# Fitting a minibinder to an enoyl-CoA hydratase

How can a small protein hold a surface that mixes greasy side chains with the polar backbone of a strand? Oily groups need cover, while polar groups stripped of water need new partners. This site on an enoyl-CoA hydratase from Helotiales poses both problems.

The target: MNNLRQTTIGLVSGVARGAGNELLVSLDMRFATKTHTFLGQPEVGLGIIPGLGGVQYLSRLIGRGYAMEYILSGNDINANDAERIGWINKAFDTDVEMEGYVAALTGRLTLFPLDAIKAGRDAINAATRPRLEDSLADGAAFMELLRQESVQTRVKIGDRSDGDGERFLGENLPLLYAGGAA

The starting binder: MEDLSKSSIIIKPELDFSIKNGRPVFNFRLYVRLSPDKVETVEVTVEEDTPAKLLKKVFDILEEEFR

Predicted complex (target, then binder):
Amino acid sequence: MNNLRQTTIGLVSGVARGAGNELLVSLDMRFATKTHTFLGQPEVGLGIIPGLGGVQYLSRLIGRGYAMEYILSGNDINANDAERIGWINKAFDTDVEMEGYVAALTGRLTLFPLDAIKAGRDAINAATRPRLEDSLADGAAFMELLRQESVQTRVKIGDRSDGDGERFLGENLPLLYAGGAA
Amino acid sequence: MEDLSKSSIIIKPELDFSIKNGRPVFNFRLYVRLSPDKVETVEVTVEEDTPAKLLKKVFDILEEEFR
């Protein structure tokens, strides 16, 4: 459970997949630039599931149907579509516009009583927070699936150090998984 | 403003996932904006038997750092 006093805001100007997206969807709100932004949960394509709570948070953000589509396929989502379905709050053409919007938002929040802000945040979290046992079950499934040698092989291929690892995973998941089935 | 009760933490995350000795290792690099001109970097490397608790560890570190 997140015990931070402050509202948490994620900014994305590029690719965020896997554990990075799990962190992002656990934050209170998210904003992204449209250019070069892709979000995703590729874990099923590697033979595991998101184990850090991303299934629970993302399902609440985008609903059951979109969660089934994106989590099971591992498909990337661009910023425009992410905004449309609730994965992020708003997409911007530029970093300057995004940072300006967030600065105005946070500037407004600093004018309000902190106790009221915290109470509002706590109430929203109480209505939406994943049950701990459900997140623990996801993590246990992650660990059990990760024990398979074929899964560890796919994860190592995706952990390439050539600078394009996350893009490589997004574009090649079907090929990597099909290879394992042979 | 010098008020530590400021209401927001702005985060740009970078993350890496690897396996060592059959166990998952998560490396988080968080760029935390404190003002228009000030960004701090928080780096966390975690091996965790209970992955669902890993993000709580990240938030506990942020809570301690930005009390």
């Amino acid at each position: 459970m997140n015990n931070l006093r402050q509202t948490t805001i994620g900014l994305v100007s590029g690719v965020a997949r896997g554990a990075g997206n799990e962190l992002l969807v656990s934050l209170d709100m998210r904003f992204a630039t449209k250019t070069h932004t892709f979000l995703g949960q590729p874990e099923v394509g590697l033979g595991i599931i998101p184990g850090l709570g991303g299934v629970q948070y993302l399902s609440r953000l985008i609903g059951r149907g979109y969660a089934m589509e994106y989590i099971l396929s591992g498909n990337d989502i661009n910023a425009n579509d992410a905004e449309r379905i609730g994965w992020i709050n708003k997409a911007f053409d530029t970093d300057v516009e995004m940072e300006g919007y967030v600065a105005a938002l946070t500037g407004r929040l600093t004018l309000f009583p902190l106790d009221a802000i915290k109470a509002g945040r706590d109430a929203i979290n109480a209505a939406t927070r994943p049950r701990l046992e459900d997140s623990l079950a996801d993590g246990a499934a992650f660990m059990e699936l990760l024990r398979q040698e074929s899964v560890q092989t796919r994860v190592k291929i995706g952990d390439r150090s050539d600078g394009d690892g996350e893009r490589f995973l997004g574009e090649n998941l079907p090929l990597l998984y099909a290879g394992g089935a042979a | 403003m010098e008020d530590l009760s400021k209401s927001s933490i702005i985060i740009k995350p970078e993350l890496d996932f690897s396996i060592k000795n059959g166990r998952p290792v998560f490396n988080f690099r968080l760029y935390v904006r404190l003002s228009p001109d000030k960004v701090e970097t928080v780096e966390v490397t975690v091996e965790e038997d209970t992955p669902a608790k890993l993000l709580k560890k990240v938030f506990d570190i942020l809570e301690e750092e930005f009390r």

No binder here has been made or tested; all structures and binding effects are predicted. Each round mutates the template, the best design so far. Residues belong to the binder unless assigned to the target.

## Serine 5 to proline, isoleucine 9 to leucine

Is this variant predicted to bind worse than the template? No, they are comparable, so the template stays. Loop position 5 makes no steady contact either way. In the first strand, Leu9 keeps isoleucine's packing on target Leu4 and Gln6 and its backbone hydrogen bonds to target Thr7 and Ile9.

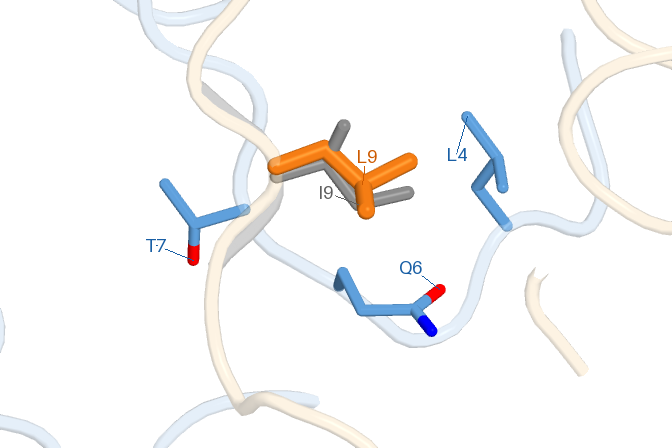
Isoleucine 9 to leucine near target Leu4, Gln6 and Thr7, with the old side chain gray, the new orange and target residues blue. Only one of the repeated predictions is pictured each time, with dashes for its possible hydrogen bonds; the discussion ignores those that don't recur across predictions.

## Serine 8 to aspartate, phenylalanine 17 to lysine

Is this pair a predicted gain, loss or wash? A large loss, and it is discarded. Ser8 rests on target Thr106, and Phe17, in the second strand, on target Phe142 and Val155. The variant cannot be placed reliably. Either new charge may be costly to bury.

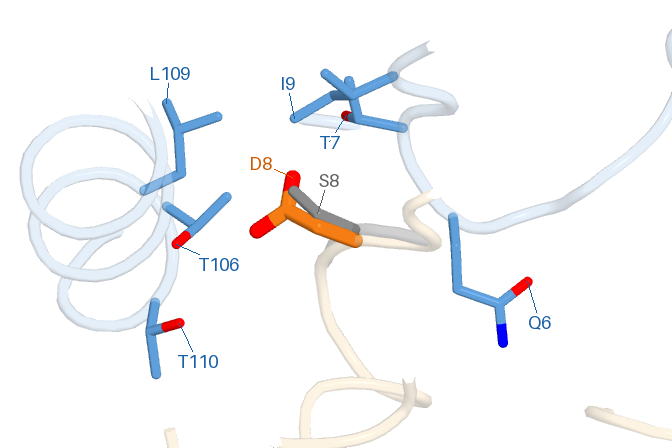
Serine 8 to aspartate near target Thr7, Ile9 and Thr106.

## Threonine 50 to asparagine

Does the asparagine variant bind more tightly in the model? Yes, and it becomes the template. Thr50, in the loop before the helix, only grazes target Leu136. Asn50 hydrogen-bonds to that residue's backbone and packs against it and target Gly139, suggesting a closer fit.

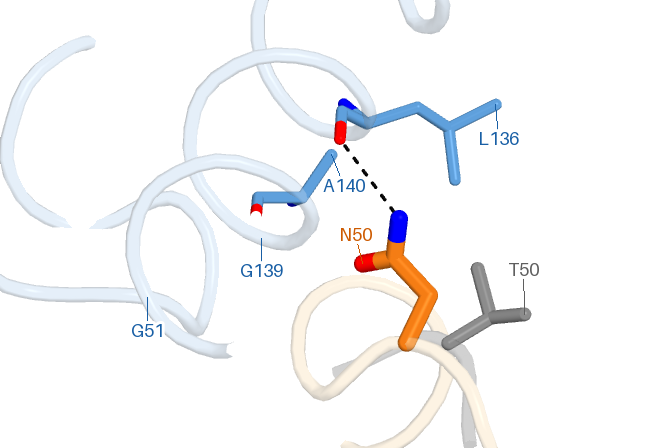
Threonine 50 to asparagine near target Leu136 and Gly139.

## Leucine 15 to arginine, asparagine 50 to histidine

If made, would this variant be expected to lose grip? Yes, so the template stays. In the second strand, Arg15 keeps leucine's packing on target Ala19 and Gly20, adding a salt bridge to target Glu166 and a hydrogen bond to target Arg17's backbone. His50, however, loses asparagine's contacts. Neither mutation can be blamed separately.

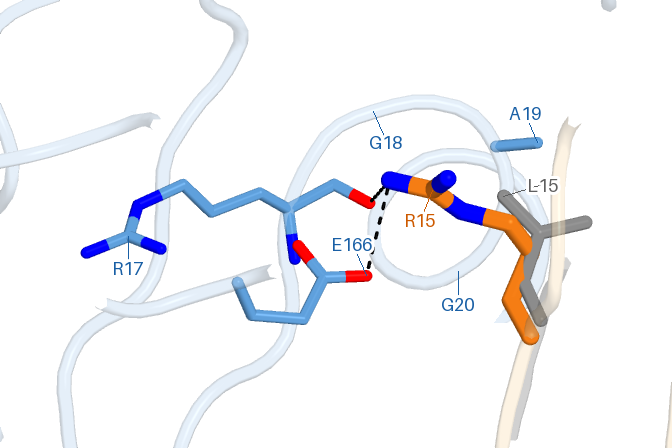
Leucine 15 to arginine near target Arg17, Ala19 and Glu166.

## Isoleucine 11 to tryptophan, leucine 62 to tyrosine

Do these mutations help or harm predicted binding? They harm it and are dropped. Ile11 pairs its backbone with target Ile9 and Leu11 and touches target Leu27; Trp11 merely packs on target Leu11. In the helix, Tyr62 keeps leucine's contact with target Leu4. The strand pairing shifts, perhaps to accommodate the bulky rings.

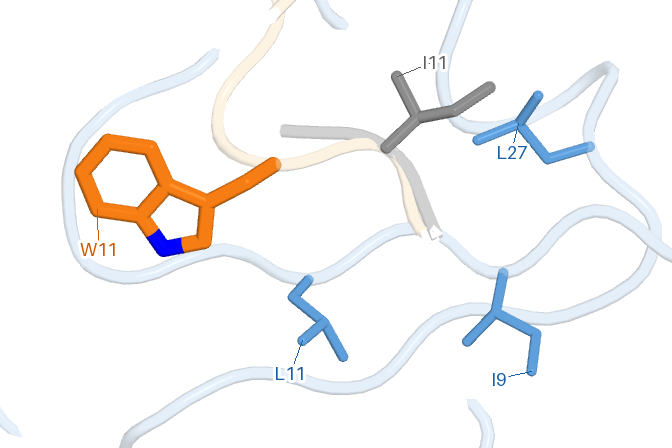
Isoleucine 11 to tryptophan near target Ile9, Leu11 and Leu27.

## Asparagine 50 to aspartate

Is the aspartate variant a worse binder in the model? No, they are comparable, and Asn50 stays. Aspartate lacks the amide hydrogen donor and only brushes target Leu136. The contacts do not explain the tie, which warns against crediting asparagine's hydrogen bond alone.

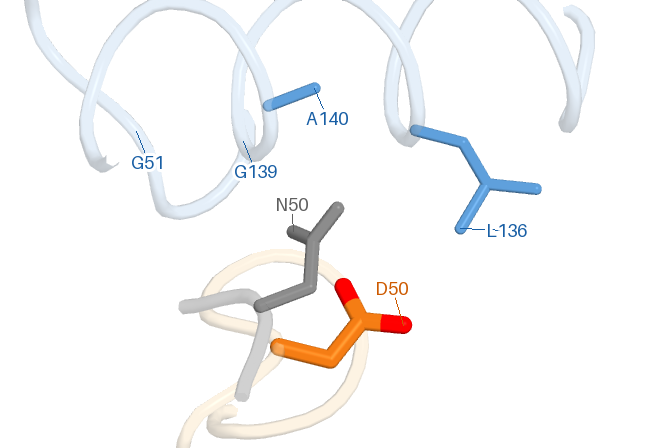
Asparagine 50 to aspartate near target Leu136 and Gly139.

## Serine 8 to isoleucine, lysine 56 to aspartate

What does the prediction make of this pair: gain, loss or wash? A gain, and both carry forward. Position 8 leaves target Thr106 to pack on target Leu4 and Gln6 and pair with the backbone of target Thr7 and Ile9. In the helix, Asp56 hydrogen-bonds to the backbone of target Met1, which lysine scarcely reaches. Either mutation could be responsible.

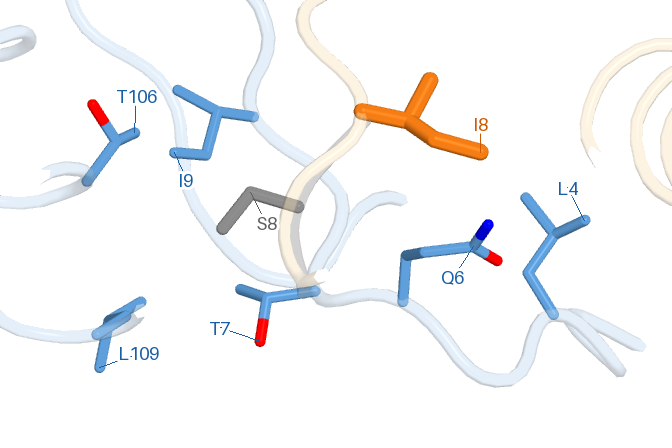
Serine 8 to isoleucine near target Leu4, Gln6, Thr7 and Ile9.

## Lysine 6 to alanine, phenylalanine 66 to leucine

Is this variant predicted to bind more tightly? No, more weakly, so it is set aside. Loop residue Lys6 hydrogen-bonds to the backbones of target Thr7, Thr110 and Phe112 and packs on target Thr110, Leu114 and Ile117. Little Ala6 just skims target Gln6. At the helix's end, Leu66 loses phenylalanine's backbone hydrogen bond to that glutamine.

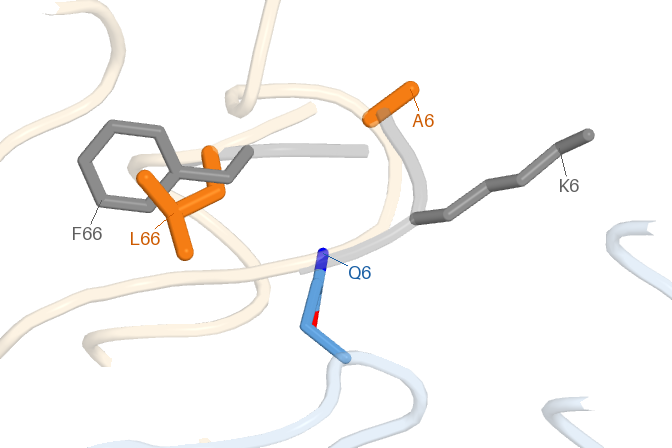
Lysine 6 to alanine and phenylalanine 66 to leucine near target Gln6, with the old binder laid onto the new pose.

## Aspartate 56 to asparagine

Would asparagine here loosen the modelled grip? No, it stays about the same, and Asp56 remains. Asn56 keeps the hydrogen bond to target Met1's backbone and adds packing there, so the negative charge seems dispensable.

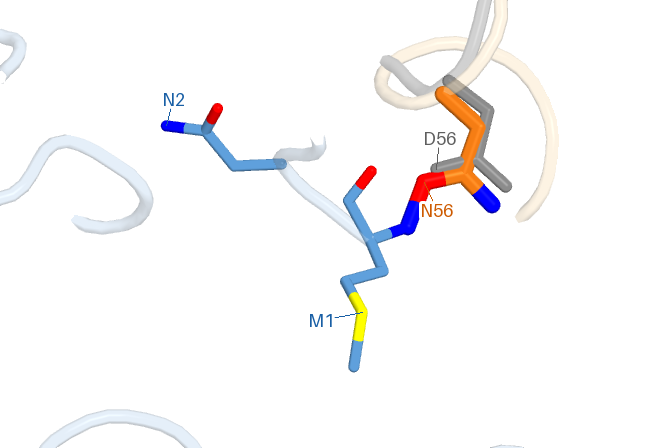
Aspartate 56 to asparagine near target Met1 and Asn2.

## Serine 7 to valine, phenylalanine 66 to tyrosine

Does this pair help or harm computed binding? It helps, giving a new template. Val7 packs on target Ile9, whereas serine touches target Thr106. Tyr66 retains the backbone bond to target Gln6, and Glu2 gains a hydrogen bond to target Thr106. Valine's branched shape suits a strand, but its contribution is not isolated.

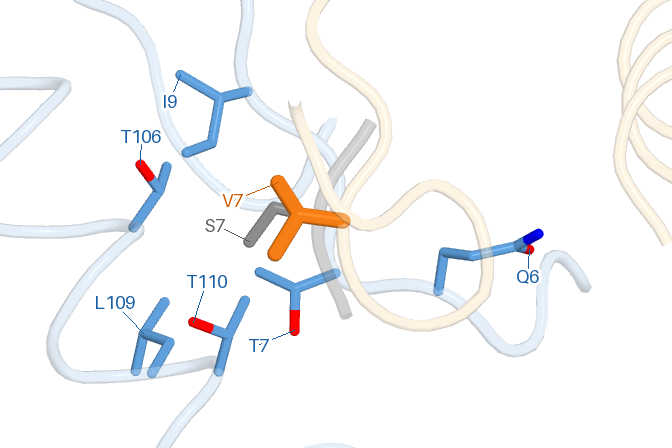
Serine 7 to valine near target Ile9 and Thr106.

## Glutamate 2 to lysine, isoleucine 8 to serine

Is this variant predicted to be worse than the template? Yes, far worse, and it is dropped. Lys2, in the opening loop, loses the bond to target Thr106. Ser8 keeps the strand pairing but trades packing on target Gln6 for a hydrogen bond. These modest changes hardly explain so large a fall.

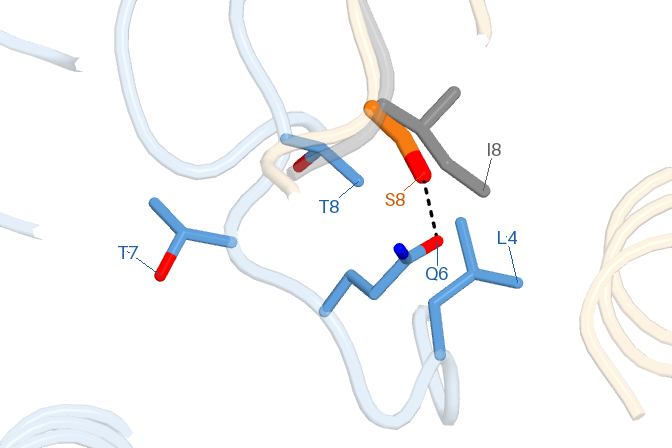
Isoleucine 8 to serine near target Leu4, Gln6 and Thr7.

## Lysine 6 to tyrosine, isoleucine 9 to tryptophan

Are these two rings a predicted gain, loss or wash? A loss, so neither is kept. Tyr6 packs on target Thr110 and Leu114 but lacks lysine's bond to target Thr110's backbone. Trp9 keeps target Leu11 and leaves target Ile9 for target Val102, Ala103 and Thr106. Hydrogen bonds from Glu2 and Leu4 vanish, suggesting the extra bulk unsettles this segment.

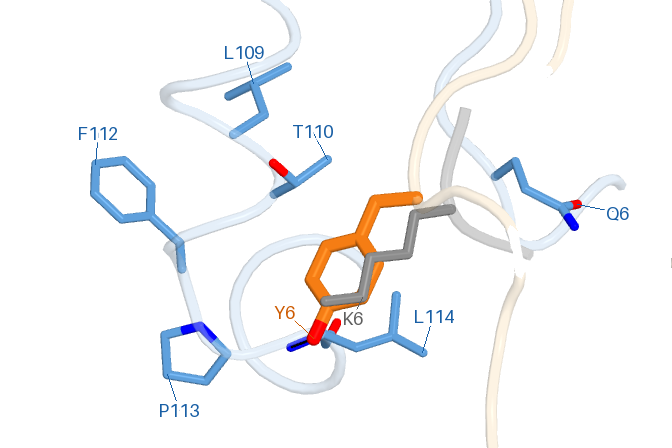
Lysine 6 to tyrosine near target Thr110 and Leu114.

## Isoleucine 8 to serine, isoleucine 19 to methionine

Does the model have this variant binding more tightly? No, binding weakens, and the template stands. This time Ser8 loses the pairing with target Thr7 and Ile9. In the second strand, Met19 keeps target Leu146 but loses target Val155. Both positions give up a branched, strand-favoring side chain.

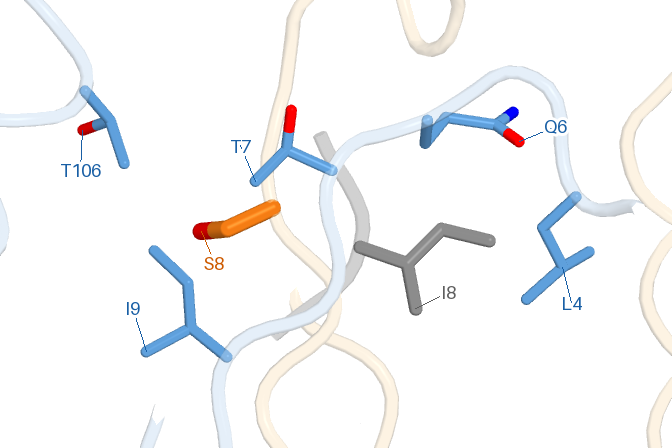
Isoleucine 8 to serine near target Gln6, Thr7 and Ile9.

## Isoleucine 8 to asparagine

Would this variant be expected to lose grip? Yes, so Ile8 stays. Asn8 loses both the packing on target Gln6 and the backbone pairing. This lone mutation shows that position 8 matters, plausibly because isoleucine favors an extended strand and packs better than a small polar residue.

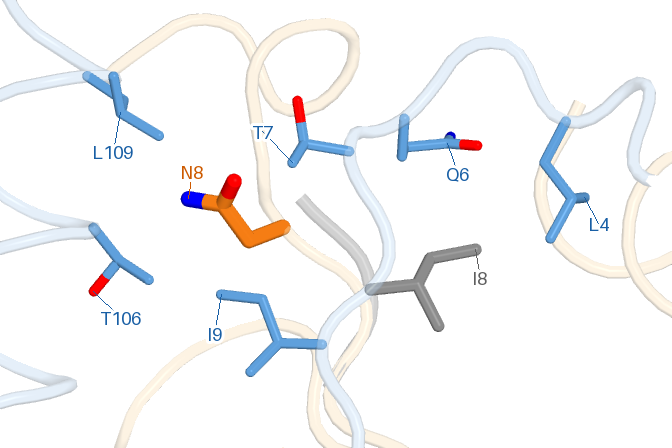
Isoleucine 8 to asparagine near target Gln6, Thr7 and Ile9.

## Proline 24 to valine, proline 51 to leucine

Does replacing these prolines help or harm predicted binding? It harms it greatly, and both prolines stay. Pro24, in the third strand, packs on target Phe142, Met143 and Leu146; valine makes no steady contact. At the helix's start, Leu51 keeps most of proline's contacts but loses target Gly139. Ring shape and rigidity may matter more than greasiness.

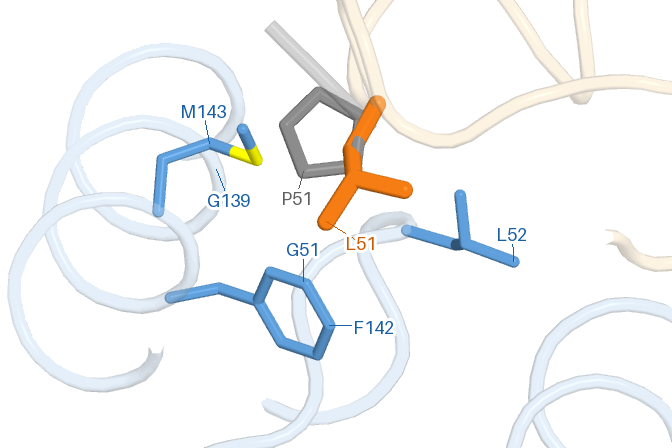
Proline 51 to leucine near target Gly139, Phe142 and Met143.

## Leucine 15 to histidine

Is the histidine variant predicted to bind worse? No, better, and it becomes the template. His15 keeps leucine's packing on target Ala19 and adds hydrogen bonds to target Glu166 and the backbone of target Gly20. Its compact polar ring appears to suit this mixed patch, even though Glu2 loses its bond.

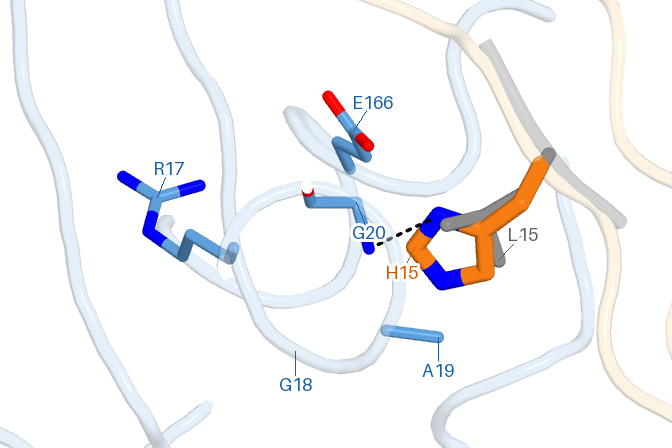
Leucine 15 to histidine near target Ala19, Gly20 and Glu166.

## What this target wants

The best design carries Val7, Ile8, His15, Asn50, Asp56 and Tyr66. It is predicted to bind far better than the start, with a confidently modelled interface.

Its sequence: MEDLSKVIIIIKPEHDFSIKNGRPVFNFRLYVRLSPDKVETVEVTVEEDNPAKLLDKVFDILEEEYR

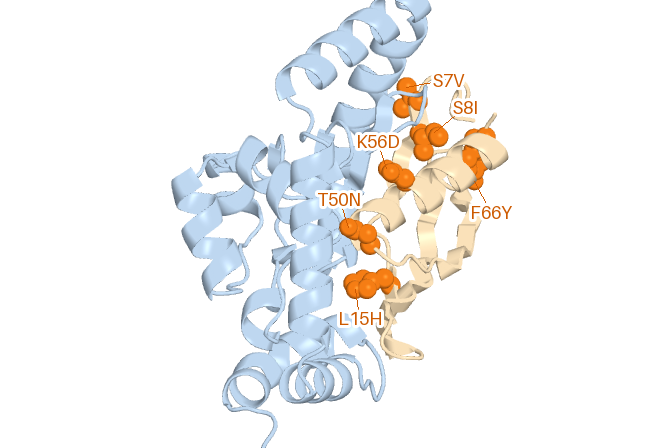
The final complex, with the target pale blue, the binder pale orange and mutated side chains as orange spheres.

The predictions favor a first strand of branched hydrophobic residues, especially Ile8, paired with the target's backbone from Thr7 to Leu11. They favor keeping Phe17, Ile19, Pro24 and Pro51 against the greasy patch formed by target Phe142, Met143, Leu146 and Val155. Phe26, Phe28, Leu55 and Phe59 add hydrophobic cover but were never varied.

At polar spots, they favor histidine at 15 and accept asparagine or aspartate at 50 and 56. They disfavor small polar residues at 8. On the weaker evidence of paired mutations, they also disfavor tryptophan in the first strand, charge at 17, and replacing Lys6 or the two prolines.